The target is a SUKH-4 immunity protein of a toxin-antitoxin system from Streptosporangiaceae, possibly one domain of it.

Target sequence: MTPEDLSSFPGHETLEDIYCVSFVRALSPEEVLRRFGVEEDTMEEVAFDELFERSTETMRDDAAGFIGAAKVGDWTLVVEPGGWQLAVDSGIYTPVSRGTELVSVCRHDYASDTFAYIVDGTPAVWFDPALPNARSGSDPDRLVDKMREVGLDPDHDSDGAEIDHPLERSFALASGITGLAFSSDILDLPFLGAETLED

Starting minibinder sequence: MSAAQRAEYKQTRYRIQYLVARVLLKYDIDDLEQRRRIIKEYAAAHIASLSPEIPEAERVRLYEEEQEVVLERAIERRRERAR

Predicted starting complex, target first:
Amino acid sequence: MTPEDLSSFPGHETLEDIYCVSFVRALSPEEVLRRFGVEEDTMEEVAFDELFERSTETMRDDAAGFIGAAKVGDWTLVVEPGGWQLAVDSGIYTPVSRGTELVSVCRHDYASDTFAYIVDGTPAVWFDPALPNARSGSDPDRLVDKMREVGLDPDHDSDGAEIDHPLERSFALASGITGLAFSSDILDLPFLGAETLED
Amino acid sequence: MSAAQRAEYKQTRYRIQYLVARVLLKYDIDDLEQRRRIIKEYAAAHIASLSPEIPEAERVRLYEEEQEVVLERAIERRRERAR
């Protein structure tokens, strides 16, 4: 994959510098939110462009966050503005991935970024995209061929040159796992939104 | 230490980073010492939920290490945005 082939997740600018974008196979948006612990009667339809503002308002009101979910092919896209739960929080990713799989790309401004591939409650592959050689999980080499294809060198020399465009390459890896092309049409999907609660 | 234990420590460090970062997003505090104090109080409330398989003294040590990493990064980003 060359630099010309890379694209960011569409609409990432409206999510600013801190977000987690995940894809959960087979489950509906309602079921994914339910596994987050959301009550169905609190779910509401929202536009993609509203997610960041809603999350900011929710944080000011001392709630855990506001997330959106939308069906994309055989996957549910989950957007966590200012969040990290499906990449890092086993209390959330374990029940959400039960009986299925999910892949998460978590971008942060001052905490480490995370790429996570989680199968039936267990992280199979988990790494910082800036340090793709330092993988963990139950099957840390499972994705090495796909990682090479997108330029996340699984043998990266951490003392060498930095990985170029690690976020974009992480979304390319997620695209390879899901078989989805992340087009701007995603921005027009009807998202199902909800407040989440802290553990 | 086993490979499973090393993976759990690494995941716990990341969870700590995200907890500290959440405090910084939520409170938007300009006073460096006040931020550290609030982060310590928030950590004390959540230490027990950070991978209970790791001894408490070790969870505290990991927290102290990662909070400084995150705080310094956040201060640098704040300075960059203020210009």

All structures and outcomes below are predicted by a model, and none has been measured in the laboratory.

The first mutant of the binder is Leu24Met+Arg77Glu. Leu24, in helix 1, rests against the target's Tyr110, while the loop residue Arg77 forms a salt bridge and a hydrogen bond with the target's Asp109. The mutant ranks worse, so the starting design remains the current lead. The model cannot place it reliably, though a glutamate facing an aspartate would plausibly turn attraction into repulsion.

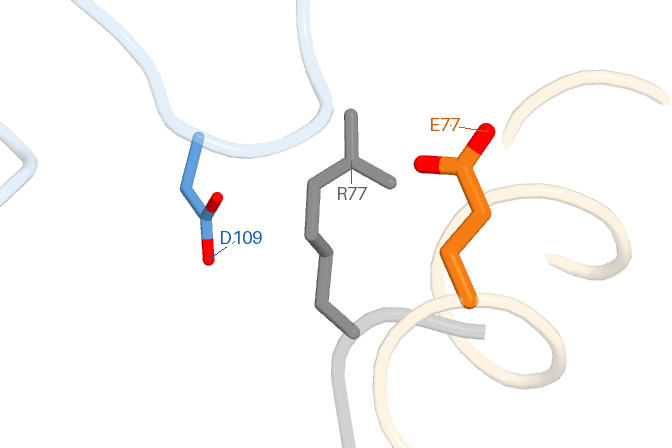
Arg77Glu near target Asp109, with the mutant laid onto the earlier pose, the old side chain in gray, the new one in orange and the target in blue. The close-ups each come from a single predicted structure, whose polar contacts are dashed; the discussion ignores those that don't recur across predictions.

Tyr14Lys+Ser49Arg changes a helix 1 tyrosine lying against the target's Ser112 and Trp126, and a helix 2 serine with no lasting contact. The pair is predicted to be beneficial and becomes the current lead. Lys14 meets target Val88 and Trp126 and hydrogen-bonds to Ser112, which the binder's Gln17 releases; Arg49 only grazes target Asp199. Lysine's greasy stem and polar tip may suit this mixed surface, although the two mutations are not tested apart.

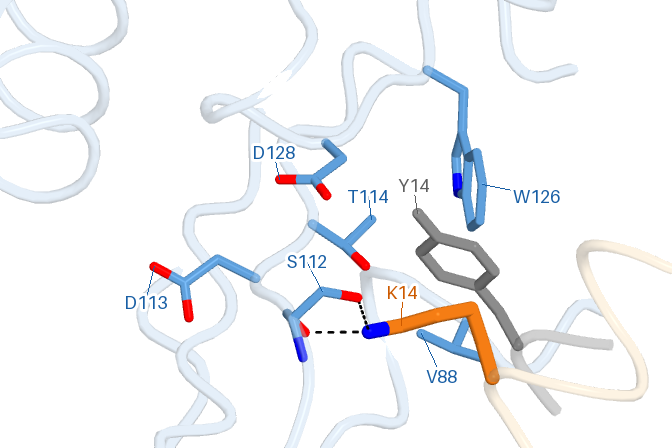
Tyr14Lys with target Val88, Ser112, Thr114 and Trp126.

Ala7Leu enlarges a helix 1 residue that makes no consistent contact with the target. It ranks far better and is carried forward. Leu7 reaches target Pro123 and Trp126, and the binder's Lys10 gains a hydrogen bond to target Ser136. The longer side chain probably covers a hydrophobic patch beyond alanine's reach.

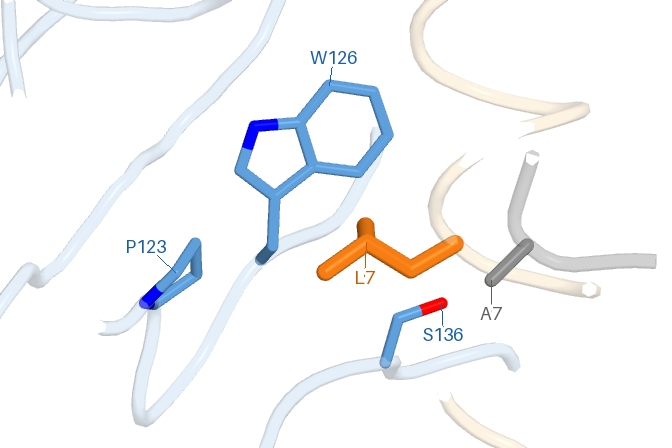
Ala7Leu with target Pro123, Trp126 and Ser136.

Gln11Asn shortens a helix 1 residue that hydrogen-bonds to the target's Tyr93 and lies against both that ring and Trp126. By the model, this mutant is much less likely to bind. Asn11 keeps the hydrogen bond and touches target Val88, but no longer packs against either ring, suggesting that covering them matters more than the bond.

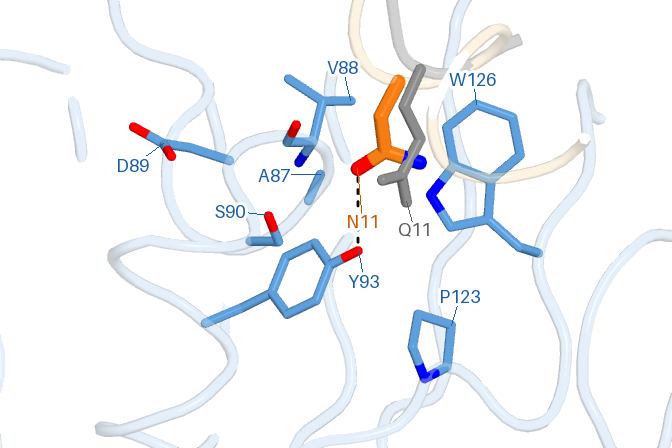
Gln11Asn with target Val88, Tyr93, Pro123 and Trp126.

Tyr18Val alters the middle of helix 1, where the tyrosine nestles among the target's Ile18, Trp84, Cys106 and His108. The mutation is predicted to be deleterious and is dropped. Of those four partners, valine retains only Trp84, so it is probably too short to fill the pocket.

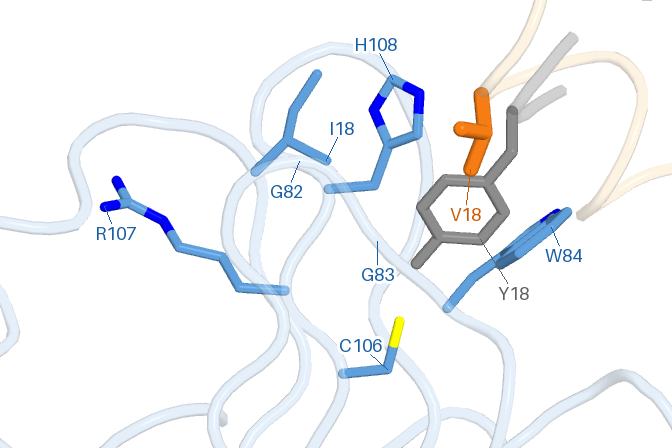
Tyr18Val with target Ile18, Trp84, Cys106 and His108.

In Lys14Met+Arg22Ile, both mutations fall in helix 1. Lys14 hydrogen-bonds to target Ser112, and Arg22 to the backbone of target Ala64. The mutant ranks worse than the current lead. Met14 still lies against target Val88 and Trp126, and Ile22 meets Trp84, but the hydrogen bonds at both positions vanish. The nonpolar contacts apparently do not make up for them.

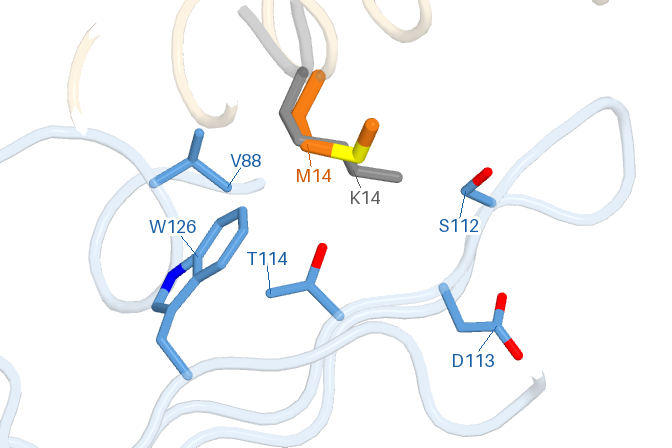
Lys14Met with target Val88, Ser112 and Trp126.

Leu7Met+Tyr18Ser replaces the leucine covering target Pro123 and Trp126 along with the tyrosine in the Trp84 pocket. The combination is predicted to diminish binding and is set aside. Met7 keeps both of leucine's partners, whereas Ser18, like valine, reaches only Trp84. The emptied pocket is the likelier cause.

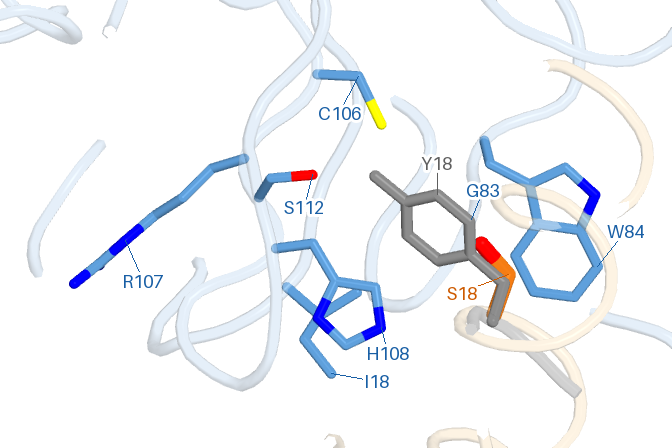
Tyr18Ser with target Ile18, Trp84, Cys106 and His108.

Lys14Ile+Gln17Leu changes the lysine bonded to target Ser112 and a helix 1 glutamine that touches target Ala111 and has a backbone hydrogen bond with His108. It ranks far worse. Ile14 holds on to target Trp126 alone, and Leu17 finds no stable partner. Both hydrogen bonding and packing are lost, either of which could explain the drop.

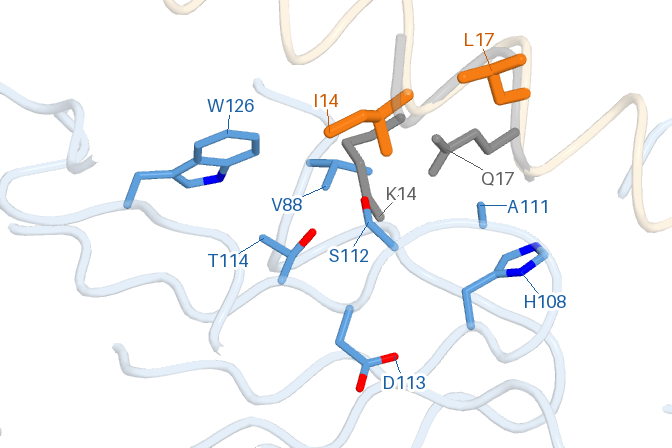
Lys14Ile and Gln17Leu with target Val88, His108, Ala111, Ser112 and Trp126.

Gln11Asn+Tyr18Arg revisits the glutamine beside target Tyr93 and Trp126 and the tyrosine in the Trp84 pocket. The model finds this mutant far less likely to bind, and the current lead stands. No dependable pose emerges. Asn11 already ranks far worse alone, so arginine's share is unknown, although burying a charge in a largely nonpolar pocket is usually costly.

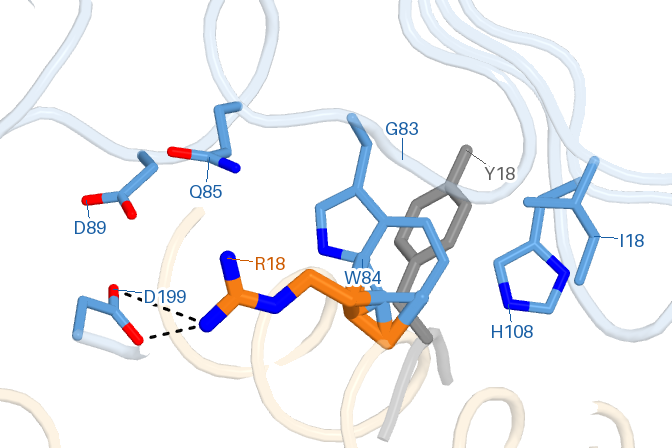
Tyr18Arg with target Ile18, Trp84, Asp89 and His108.

Gln5Leu+Gln11Ile swaps two helix 1 glutamines: Gln5 has no regular target contact, while Gln11 lies against target Tyr93 and Trp126 and hydrogen-bonds to the former. The pair is predicted to boost binding greatly and becomes the current lead. Leu5 stays out of the interface, but Ile11 packs against target Val88, Tyr93, Pro123 and Trp126. The binder also shifts, so that its Glu8 hydrogen-bonds to target Ser90 and its Lys14 to target Thr114. Better filling of the hydrophobic hollow by Ile11 is the likely reason, though that mutation is not tested alone.

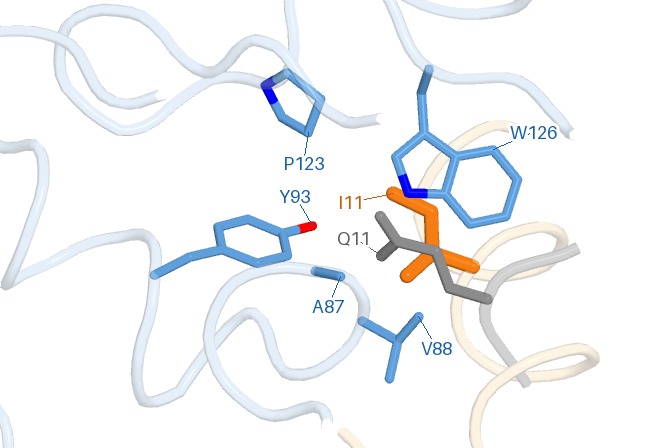
Gln11Ile with target Val88, Tyr93, Pro123 and Trp126.

Glu8Asp+Arg81Tyr involves the helix 1 glutamate bonded to target Ser90 and a loop arginine that forms a salt bridge with target Asp109. This mutant ranks far worse and is discarded. The shorter Asp8 only brushes Ser90, and Tyr81 makes no lasting contact. A polar link is lost at each end of the interface, and either could be responsible.

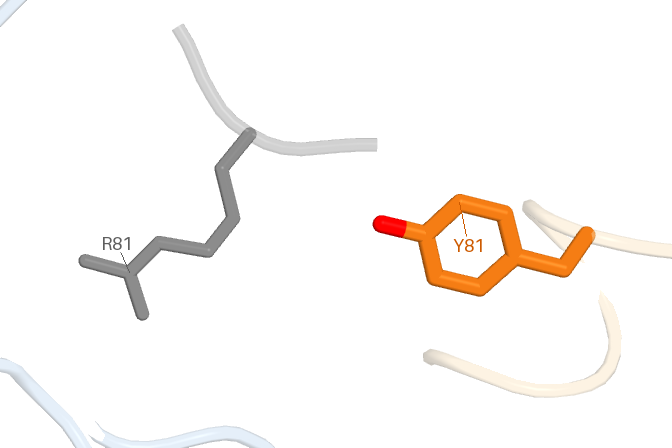
Arg81Tyr, with the old binder laid onto the new pose and no target residue near enough to draw.

Tyr18Phe+Ala82Ser removes one hydroxyl and adds another. In the current lead, Tyr18 fills its pocket and hydrogen-bonds to target Thr114 and the Ser112 backbone, while the loop residue Ala82 is away from the interface. The pair is predicted to be strongly deleterious. Ser82 gains no partner, and Phe18 still occupies the pocket but without the hydrogen bonds. The pose moves, and the binder's Ile11 loses target Tyr93 and Pro123. The tyrosine hydroxyl may therefore help hold the whole helix in place.

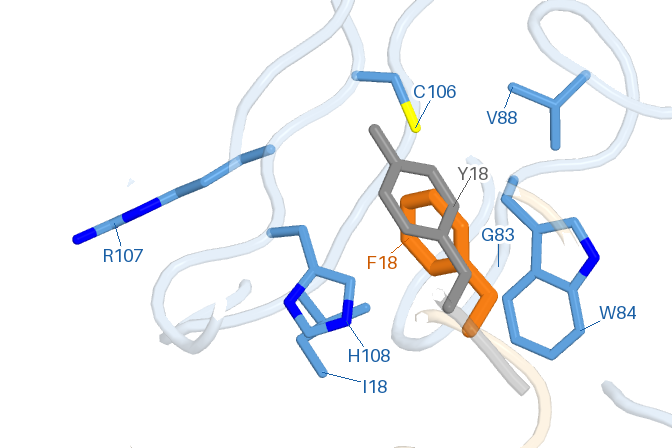
Tyr18Phe with target Ile18, Trp84, Val88, Cys106 and His108.

In Lys10Trp+Arg49Lys, the outgoing Lys10 of helix 1 leans on target Trp126 and hydrogen-bonds to Ser136, while Arg49 by now forms a salt bridge with target Glu198. Binding is predicted to diminish sharply. Trp10 only skims its predecessor's partners, and Lys49 loses the salt bridge, scarcely reaching target Asp199. Added bulk seems not to ensure packing, nor a conserved charge the same ion pair.

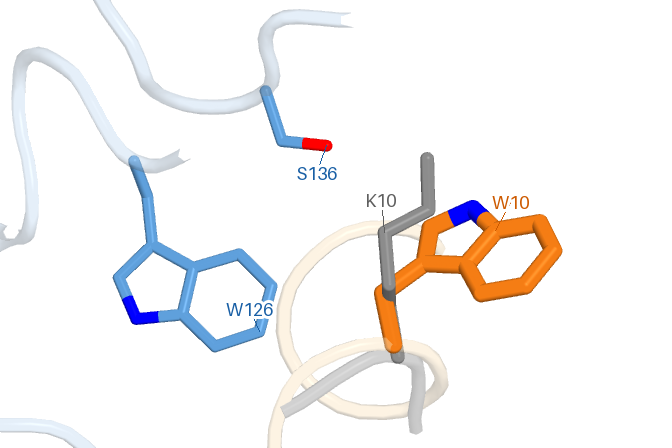
Lys10Trp with target Trp126 and Ser136.

Ile11Ala+Lys14Phe changes the isoleucine in the hydrophobic hollow and the lysine that now hydrogen-bonds to target Ser112, Thr114 and the Asp113 backbone. The mutant ranks far below the current lead. Ala11 touches only target Trp126, and Phe14 packs into lysine's site without its hydrogen bonds. The binder's Tyr18 also loses its bond to target Thr114. An underfilled hollow and a weakened polar network probably both contribute.

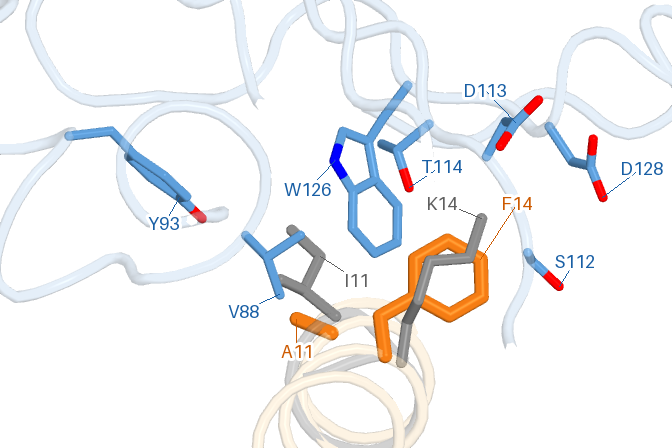
Ile11Ala and Lys14Phe with target Val88, Tyr93, Ser112, Thr114 and Trp126.

Leu7Arg+Gln17Arg replaces Leu7, currently against target Pro123 and Gly137, and Gln17, which only grazes target Ala111 and Ser112. By the model, binding becomes much less likely. The pose is too uncertain for contacts to explain this, but a charged group may be a poor match for the patch that leucine covers.

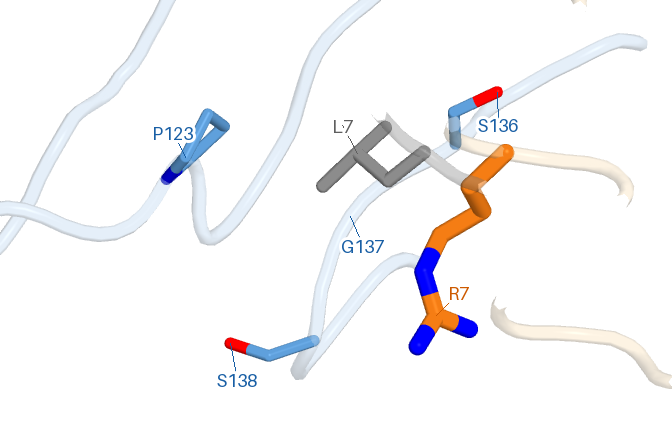
Leu7Arg with target Pro123, Ser136 and Gly137.

Ala21Tyr+Arg83Asp alters a helix 1 alanine touching target Tyr110 and a terminal arginine with no steady partner. It ranks worse and is not kept. Tyr21 adds contacts with target His108 and Ala111, while Asp83 stays clear of the target. The contacts do not account for the loss, and show that touching more of the target need not help.

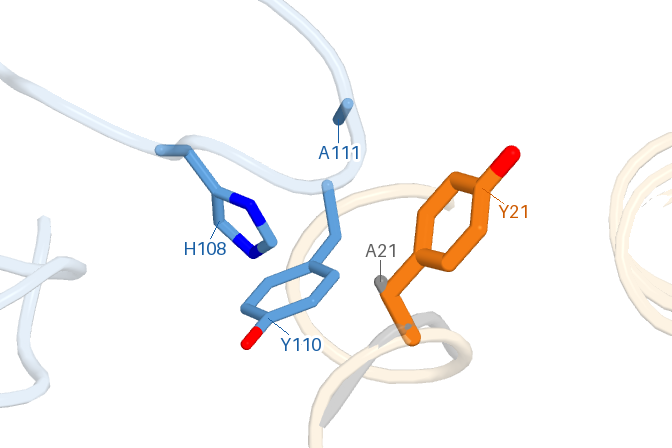
Ala21Tyr with target His108, Tyr110 and Ala111.

Glu8Leu puts a hydrophobic side chain in place of the glutamate bonded to target Ser90. The model predicts a strongly deleterious effect. Leu8 makes only glancing contact with target Ser90 and Tyr93. Together with the aspartate mutant, this suggests that the position needs both a polar tip and enough length to deliver it.

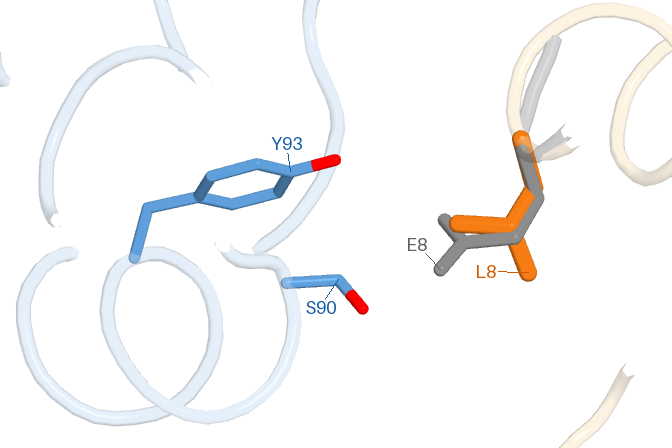
Glu8Leu with target Ser90 and Tyr93.

Arg15Phe+Gln17Leu changes a helix 1 arginine that lies on target Val88 and forms a salt bridge with Asp89, plus the glutamine skirting target Ala111 and Ser112. The pair ranks far worse. Phe15 packs against target Trp84, Val88 and Asp89, and Leu17 against Ala111. The binder's Arg49 takes over the pairing with Asp89, but its Glu8 loses target Ser90. Setting a nonpolar ring against an acidic residue may be part of the cost.

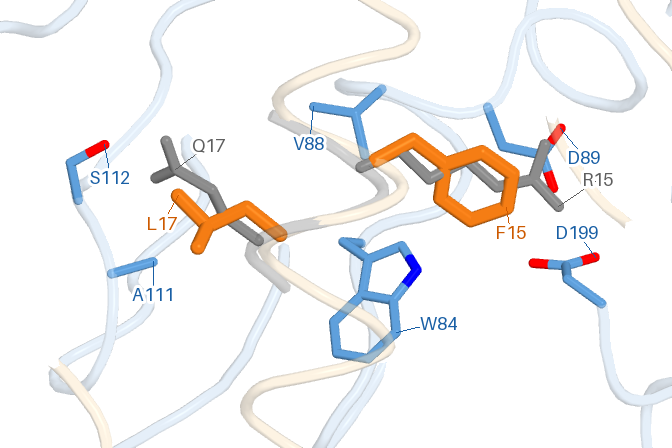
Arg15Phe and Gln17Leu with target Trp84, Val88, Asp89, Ala111 and Ser112.

The best design overall carries Gln5Leu+Ala7Leu+Gln11Ile+Tyr14Lys+Ser49Arg. It ranks far better than the starting design, and the model is confident of its interface.

Final sequence: MSAALRLEYKITRKRIQYLVARVLLKYDIDDLEQRRRIIKEYAAAHIARLSPEIPEAERVRLYEEEQEVVLERAIERRRERAR

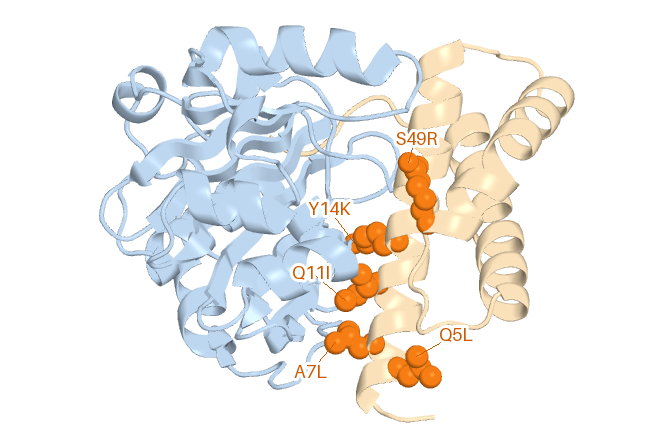
The whole final complex, with the target in pale blue, the binder in pale orange and the side chains that differ from the start as orange spheres.

For this target, the predictions favor a binder whose helix 1 carries most of the interface. They favor a sizable hydrophobic residue such as leucine at position 7, against target Pro123, and isoleucine at 11, among target Val88, Tyr93, Pro123 and Trp126. Position 18 does best with tyrosine, whose ring fills the pocket by target Trp84, Cys106 and His108 while it hydrogen-bonds to Ser112 and Thr114. Lysine at 14 offers a similar blend of packing and hydrogen bonding.

Around this core, the predictions favor long polar side chains, especially Glu8 reaching target Ser90. With evidence only from paired mutations, they also support Lys10 for target Ser136, Arg15 for Asp89, Arg22 for the target backbone, Arg49 for Glu198 and Arg81 for Asp109. They argue against shrinking positions 11 or 18, placing charges on the hydrophobic patches or an acid near target Asp109, and trading the polar links of positions 8, 10, 14 and 15 for hydrophobic bulk.